Q: The target is a response regulator from Alphaproteobacteria, with this sequence: MRTIAVVDDSPSMLQGLGRLLSAHGFHVRTFASAEAFLEAYVECEADCLLLDIHLGGISGIDLQRQLIALGSELPVIMMTAIHNEVTRQEAFDAGCVAYLKKPFLSKLLIDAIGRIP

The starting binder is a nanobody, numbered sequentially along its chain: EVQLVESGGGLVQPGGSLRLSCAASGFKYFSHSVIGWVRRAPGKGEELVARIIIGPGKTYYADSVKGRFTISADISKNTAYLQMNSLRVEDTAVYYCARLPLLATSSSDARIWGQGTLVTVSS

Computed backbone of the complex, before any changes:
Amino acid sequence: MRTIAVVDDSPSMLQGLGRLLSAHGFHVRTFASAEAFLEAYVECEADCLLLDIHLGGISGIDLQRQLIALGSELPVIMMTAIHNEVTRQEAFDAGCVAYLKKPFLSKLLIDAIGRIP
Amino acid sequence: EVQLVESGGGLVQPGGSLRLSCAASGFKYFSHSVIGWVRRAPGKGEELVARIIIGPGKTYYADSVKGRFTISADISKNTAYLQMNSLRVEDTAVYYCARLPLLATSSSDARIWGQGTLVTVSS
């Protein structure tokens, strides 16, 4: 069973994504900040990280850069309410495997997770 | 289930060397882990002597062992090592391998422990 970590500073988004992913058979760990995720990173052993770009503390792109520096191979799916080509390019340059614009259809998220080997 | 198994302890003379091994099993992502070595000696308490962030290979050492001990890992074997050189009588202890949180600063942060291997440094 795959574990999905979700980082978003919106409590309603965390609750909604938690329910959605659990209903699709995933174990879900939610985090309100990049810092909280880093504290749990070793213990969590997530198979995929669903990561909001715009967080109150360390940004999602900065978190992904830190994970790469730690030698992480954790696949990262970025999500954002604010979309522009510069931010999209930064996310892919930082190594994300998918990029979702909020609001997104549940199917798009589930399909993106399904493409992770 | 997650397990750590130490080996390589024994009796050695001062100035000698030993290499401890820590075999990990049940880890989903060993490369994402942080492994530390903790020693316990009678009357001296617990000391985190070394730790390694496995992925980047980044290491940290207690002042008491800097320059003498080297922690390393082989990801392909799910194994961490502690090379102990220039051993002193005060290095005598039971050595434990532990999985640590990313930002661990002391042995009290460890939640998963091996059973330990005894190192005795004596003439």
């Amino acid at each position: 069973m795959r574990t999905i970590a979700v980082v978003d500073d919106s409590p309603s988004m965390l609750q909604g994504l938690g329910r959605l992913l659990s209903a699709h058979g995933f174990h879900v760990r939610t985090f309100a900040s990049a810092e909280a995720f880093l504290e749990a990173y070793v213990e969590c052993e997530a198979d995929c990280l669903l990561l909001d770009i715009h967080l109150g503390g360390i940004s999602g792109i900065d978190l992904q850069r830190q994970l790469i520096a730690l030698g992480s191979e954790l696949p990262v799916i970025m999500m954002t309410a604010i979309h522009n080509e510069v931010t999209r390019q930064e996310a892919f340059d930082a190594g994300c495997v998918a990029y979702l614009k909020k609001p997104f259809l549940s199917k798009l998220l589930i399909d993106a997770i399904g493409r992770i080997p | 289930e997650v397990q750590l198994v130490e080996s390589g302890g024994g009796l050695v003379q001062p100035g000698g060397s030993l290499r401890l091994s820590c075999a990990a099993s049940g880890f989903k992502y060993f490369s994402h882990s942080v492994i530390g070595w903790v020693r316990r000696a009678p009357g001296k308490g617990e000391e985190l002597v070394a730790r390694i962030i496995i992925g980047p290979g980044k290491t940290y050492y207690a002042d008491s062992v800097k320059g003498r001990f080297t922690i390393s890992a082989d990801i392909s074997k799910n194994t961490a090592y502690l090379q102990m050189n220039s051993l002193r009588v005060e290095d005598t202890a039971v050595y434990y391998c532990a999985r640590l949180p990313l930002l661990a600063t002391s042995s009290s942060d460890a939640r998963i422990w091996g059973q330990g291997t005894l190192v005795t440094v004596s003439s």

A: Every structure and binding outcome here is computed, and none is measured.

Q: Might the first trial, H32R, be expected to make the nanobody bind more poorly?

A: No; it should bind far better. In CDR1, His32 lies against the target's Tyr41 and Leu74, hydrogen bonding to Tyr41 and the Glu73 backbone. Arg32 keeps that packing but bonds to the target's Ala46 backbone instead, which its longer reach may favor. H32R becomes the current lead.

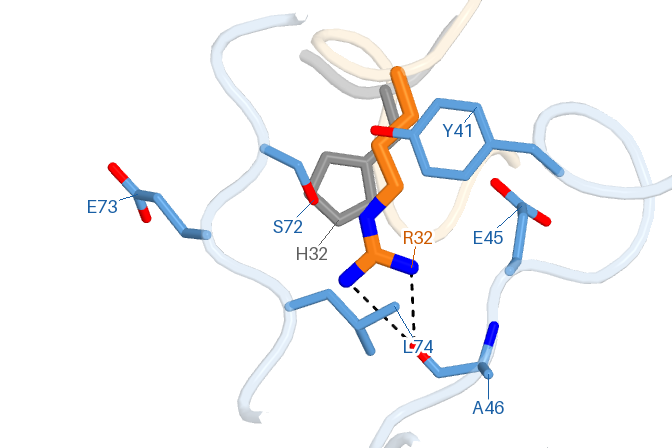
H32R, with the old side chain gray, the new one orange and target residues blue, including Tyr41, Ala46, Glu73 and Leu74. Here and below, any dashes link polar atoms that lie close in one sampled model; the text follows the consensus of the predictions, so the two can differ.

Q: In what direction, if any, would R99S move binding?

A: Predicted binding stays about where it is. Arg99 in CDR3 rests on the target's helical Val42 and Glu43, while serine only grazes Val42. That packing seems to add little here, and the current lead keeps Arg99.

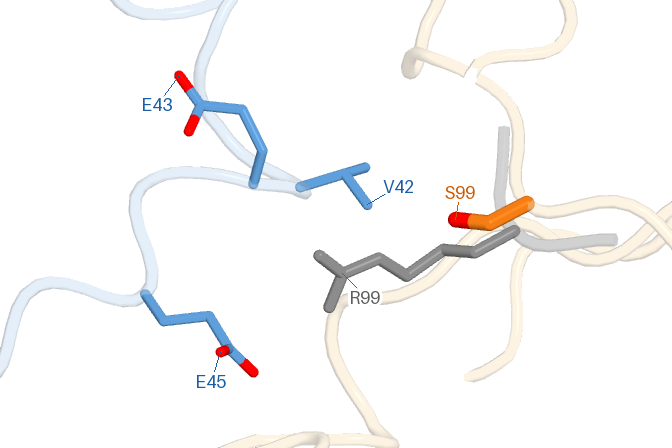
R99S beside target Val42, Glu43 and Glu45.

Q: What is the impact of P101R on binding strength?

A: Predicted strength increases. Pro101 in CDR3 hardly reaches the target's Glu39 and Val42, whereas arginine forms a salt bridge with Glu39, a likely source of the gain. The binder's Tyr29 also gains packing against target Asp47. P101R is carried forward.

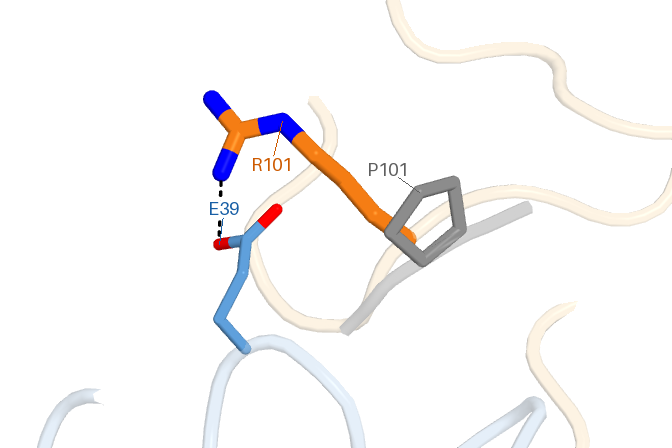
P101R beside target Glu39.

Q: Would R111F bind better or worse than the current lead?

A: Worse; modelled binding drops. Arg111 in CDR3 only brushes the target's Glu39, while phenylalanine settles against Val42 and Glu43. The binder's Arg99 also gains a hydrogen bond to the target's Val42 backbone and a salt bridge with Glu45. These added contacts don't explain the drop, though losing a positive charge near an acidic surface might. Arg111 stays.

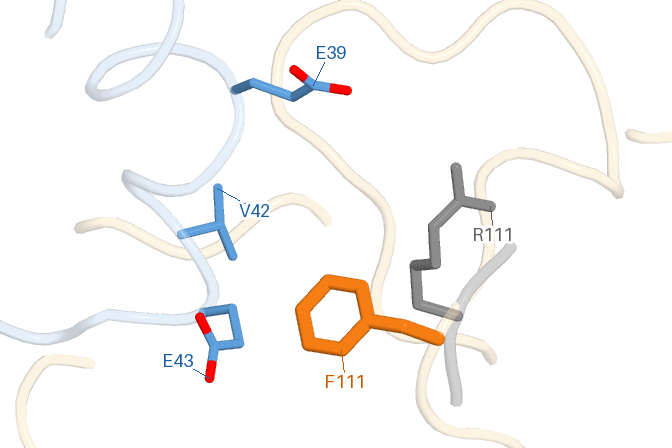
R111F with target Glu39, Val42 and Glu43.

Q: After R32F, does the nanobody bind more or less avidly?

A: Far less avidly, the prediction suggests. Arg32 contacts the target's Tyr41 and Leu74 and bonds to the Ala46 backbone, but the phenylalanine variant cannot be placed reliably on the target. Its ring cannot donate that hydrogen bond, which may contribute.

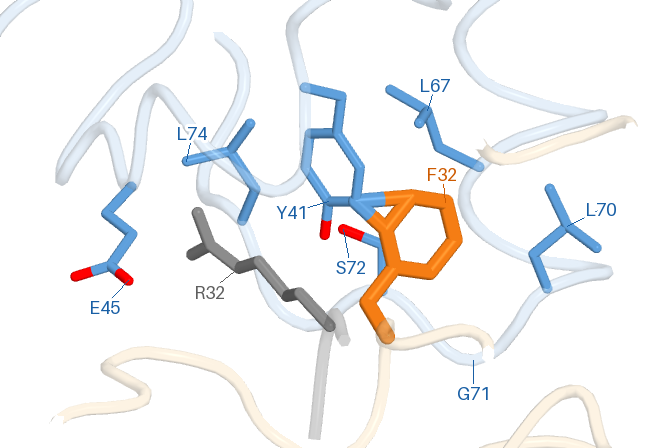
R32F among target residues including Tyr41, Leu70, Ser72 and Leu74.

Q: Might R101L be expected to bind more poorly?

A: Yes, poorer binding is expected. The salt bridge from Arg101 to target Glu39 gives way to a glancing contact. Leucine and proline both fall short of arginine here, which suggests that the charge pairing matters.

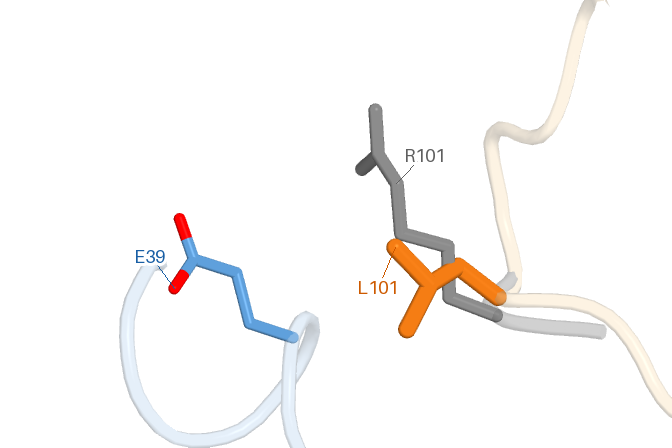
R101L beside target Glu39.

Q: Which way, if any, would R99F move binding?

A: Sharply downward, as modelled. Arg99 lies against the target's Val42 and Glu43, whereas phenylalanine finds no lasting contact. Since serine is tolerated in an earlier lead, the trouble may be a rigid, nonpolar ring beside acidic residues more than the lost packing.

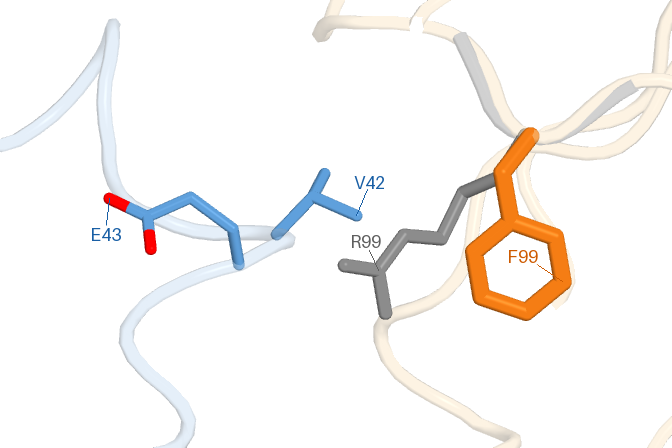
R99F with target Val42 and Glu43.

Q: How does R32K affect binding strength?

A: Predicted strength decreases greatly. Lysine only skims the target's Tyr41, Val42, Ala46 and Leu74, losing arginine's packing and backbone hydrogen bond. New contacts from binder Val34 to target Val42, and from binder Lys58 to the target's Ala69 backbone, don't compensate. Position 32 apparently needs arginine's flat, hydrogen-bonding guanidinium group, beyond positive charge alone.

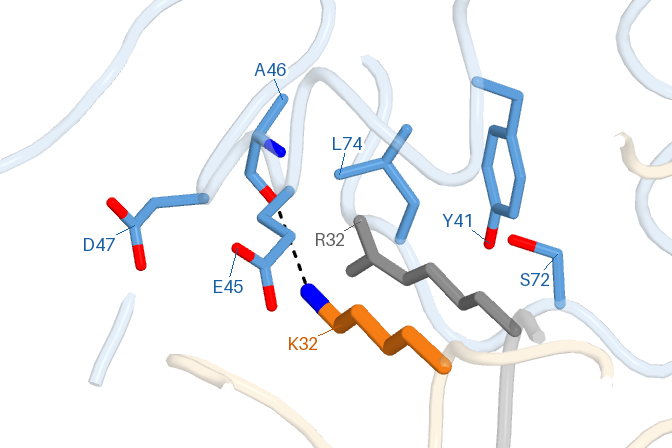
R32K among target residues including Tyr41, Ala46 and Leu74.

Q: Is L102I a better or worse binder than the current lead?

A: Worse, by prediction. Leu102 in CDR3 nestles against the target's Leu38 and Leu70. Isoleucine keeps Leu70 but trades Leu38 for Tyr41 and Val42. Branching nearer the backbone may fit this hydrophobic patch less well, and Leu102 stays.

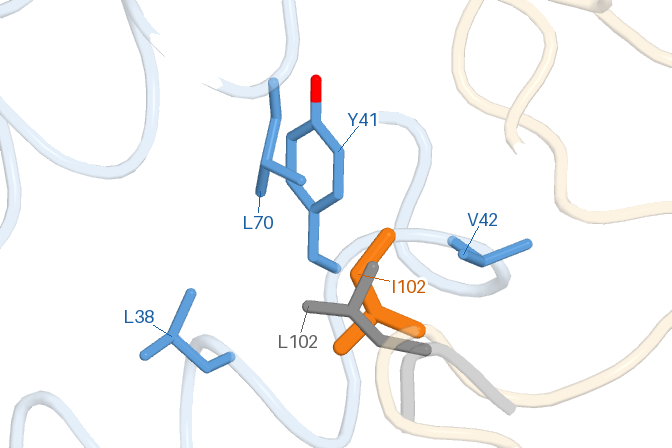
L102I with target Leu38, Tyr41, Val42 and Leu70.

Q: With Y29H, is binding more or less avid?

A: Less avid, as computed. Like Tyr29 in CDR1, histidine makes a backbone hydrogen bond to target Glu45, rests against it and hydrogen bonds to Asp47. It no longer packs against Asp47, however, so the smaller ring probably covers this target loop less fully. The current lead remains H32R+P101R.

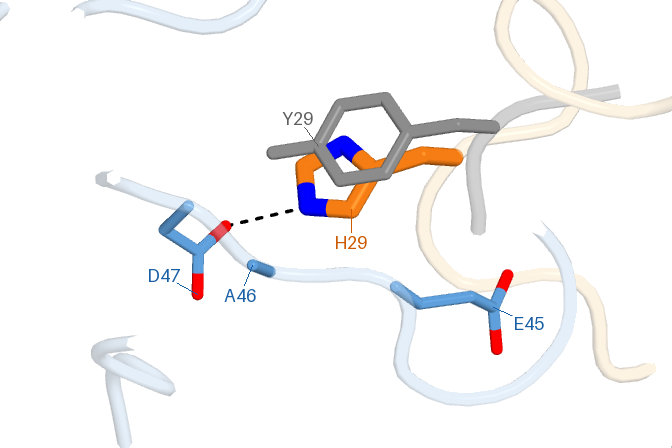
Y29H with target Glu45, Ala46 and Asp47.

Q: Might P56S be expected to weaken binding?

A: No; it should bind better. Pro56 in CDR2 sits against target Leu70. Serine keeps that contact and adds a hydrogen bond between the two backbones, plausibly because it has the amide hydrogen that proline lacks. Binder Ser31 also gains a hydrogen bond to target Glu73, and binder Ile53 meets Leu70. P56S joins the current lead.

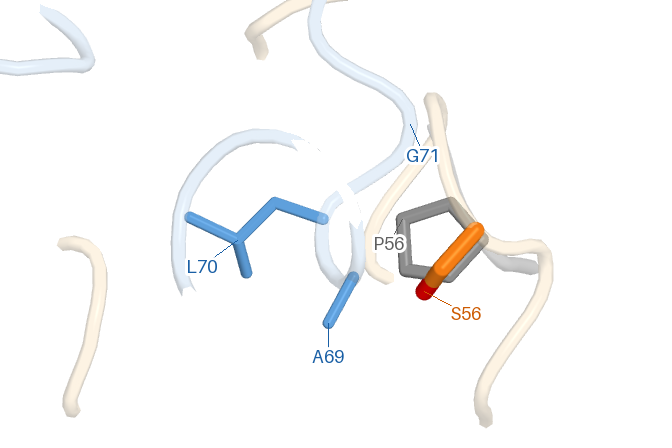
P56S with target Ala69, Leu70 and Gly71.

Q: In what direction, if any, would Y29F shift binding?

A: Steeply downward, in the prediction. Tyr29 packs and hydrogen bonds with the target's Glu45 and Asp47, while the variant has no dependable bound structure to compare. Phenylalanine lacks only the hydroxyl, so losing the bond to Asp47 is a likely cause.

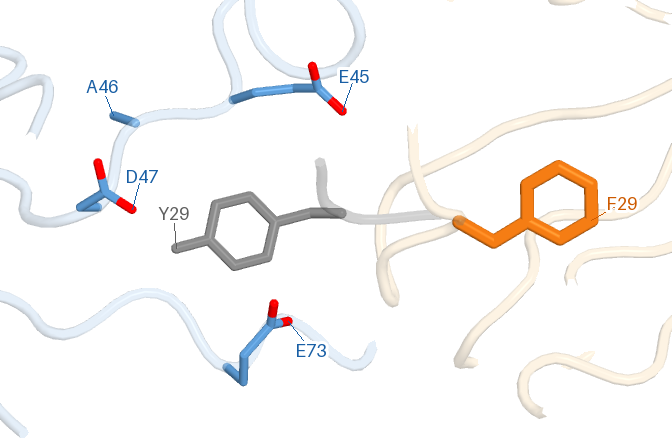
Y29F laid onto the earlier design's pose, with target Glu45, Ala46, Asp47 and Glu73.

Q: What does G55I do to binding strength?

A: Computed strength falls a long way. Gly55 in CDR2 lightly touches the target's Leu70 and Gly71. Isoleucine presses on Gly71, but the binder loses the Ser56 backbone bond and Ile53 packing at Leu70, along with the Ser31 bond to target Glu73. The added bulk probably displaces the loop, and Gly55 stays.

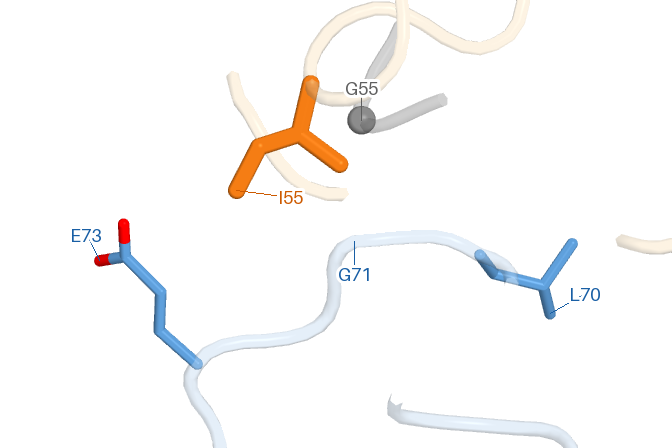
G55I with target Leu70, Gly71 and Glu73.

Q: Would R99K bind better or worse than the current lead?

A: Worse; binding is predicted to drop. Lysine contacts target Val42 as arginine does, yet binder Ser31 loses its bond to target Glu73, and binder Leu102 its packing against target Tyr41. The contacts at position 99 itself don't explain why lysine costs something here while serine is neutral in an earlier lead.

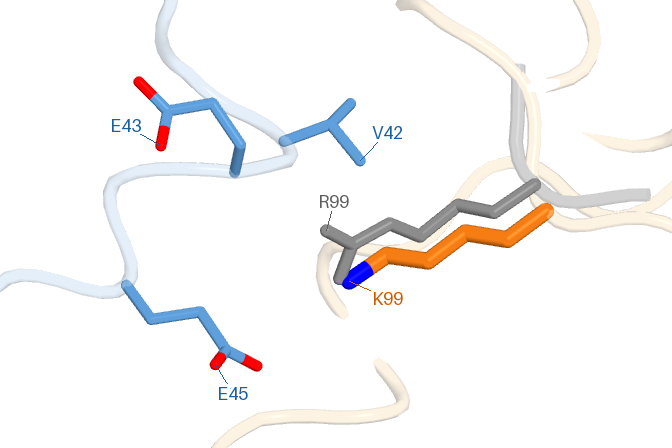
R99K with target Val42, Glu43 and Glu45.

Q: With Ser56 now in place, does Y29H make binding more or less avid?

A: Far less avid, as modelled. Histidine again keeps the hydrogen bonds to the target's Glu45 and Asp47 and gives up packing against Asp47. This time binder Ser31 also loses its bond to target Glu73, which may account for the larger penalty.

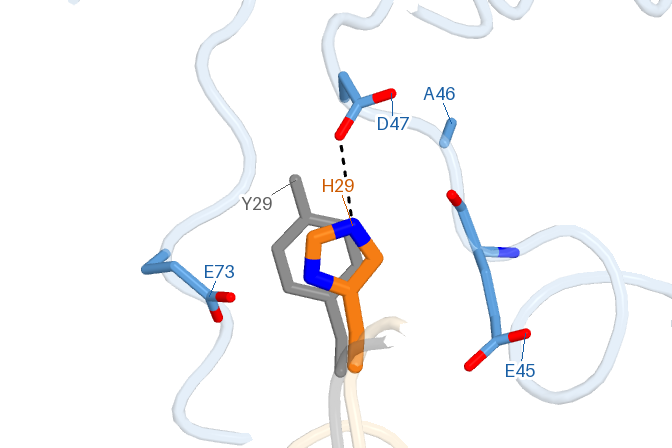
Y29H with target Glu45, Ala46, Asp47 and Glu73.

Q: Might Y29R be expected to bind more poorly?

A: Yes, much poorer binding is expected. Arginine keeps the backbone bond to target Glu45 and forms a salt bridge with Asp47, but tyrosine's packing against both disappears, as does the binder's Ser31 bond to target Glu73. Together, the variants suggest that position 29 needs both a broad ring and a hydrogen bond donor.

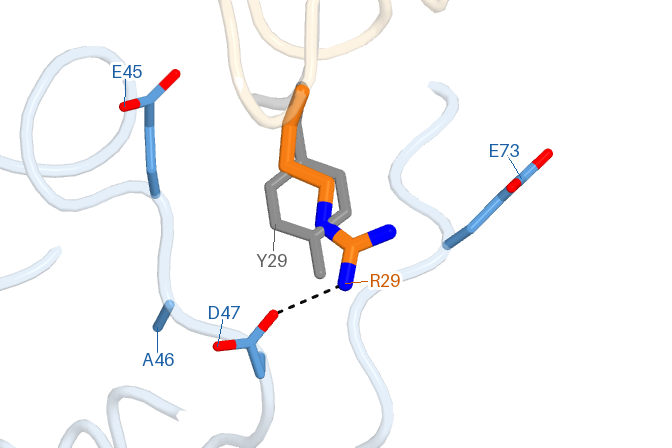
Y29R with target Glu45, Ala46, Asp47 and Glu73.

Q: Which way, if any, would S31R move binding?

A: Upward, by prediction. Ser31 in CDR1 hydrogen bonds to target Glu73, whereas arginine forms a salt bridge with it and lies along both Gly71 and Glu73. Its length and charge seem well matched to this loop. Binder Arg32 also gains packing and a backbone hydrogen bond at target Ser72, and binder Val34 meets target Val42. S31R is carried forward.

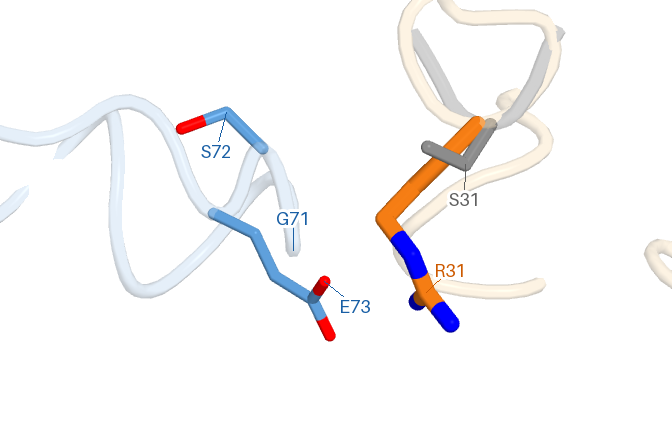
S31R with target Gly71, Ser72 and Glu73.

Q: What is the impact of R31G on binding strength?

A: Predicted strength decreases. Arginine's packing and its salt bridge to target Glu73 vanish, and glycine holds no stable contact in their place. Binder Arg32 also lets go of target Ser72, suggesting that Arg31 helps position its neighbor. Arg31 stays.

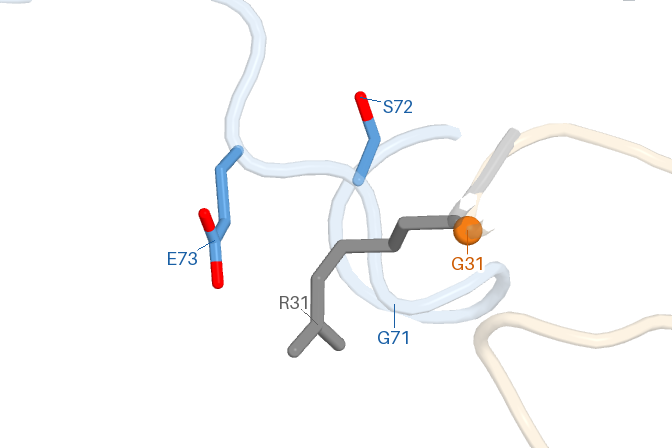
R31G with target Gly71, Ser72 and Glu73.

Q: Which design ranks best overall?

A: S31R+H32R+P56S+P101R, which is predicted to bind far better than the start and has a confidently modelled interface. Its sequence is: EVQLVESGGGLVQPGGSLRLSCAASGFKYFRRSVIGWVRRAPGKGEELVARIIIGSGKTYYADSVKGRFTISADISKNTAYLQMNSLRVEDTAVYYCARLRLLATSSSDARIWGQGTLVTVSS

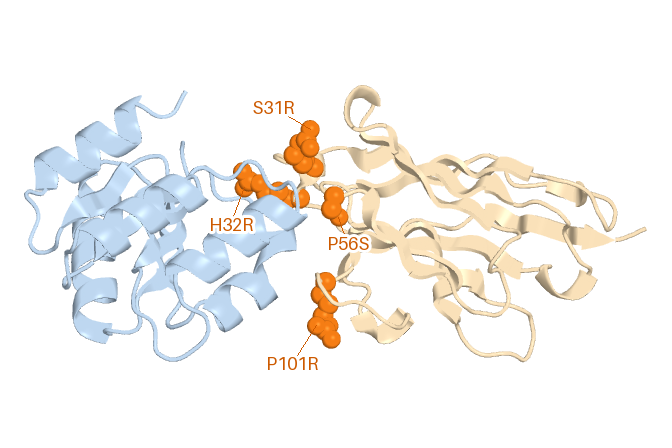
The final complex, with the target pale blue, the binder pale orange and the side chains that differ from the start as orange spheres.

Q: What does this target want from a binder?

A: The predictions favor positive charges and hydrogen bond donors facing its acidic residues and loop backbone, around a hydrophobic patch on its helices. CDR1 carries much of the interface. Lys28 and Tyr29 hold the target's Glu45 and Asp47, though no trial varies Lys28. Arg31 pairs with target Glu73, and Arg32 lies against the target's Tyr41 and Leu74 while bonding to the Ala46 and Ser72 backbones.

In CDR2, they favor glycine at 55 and a backbone free to hydrogen bond at 56, with Ser56 and Ile53 meeting target Leu70. In CDR3, they favor leucine at 102 against the target's Leu38, Tyr41 and Leu70, and arginine at 101 and 111, although neither arginine is among the final model's firm contacts. Arg99 rests on target Val42, with serine tolerated in the one background tried.

The predictions disfavor bulk at 55, proline at 56, isoleucine at 102, nonpolar residues at 101, glycine at 31, phenylalanine at 32, 99 or 111, and every replacement tried for Tyr29. Charge alone seems insufficient, since lysine falls short of arginine at both 32 and 99.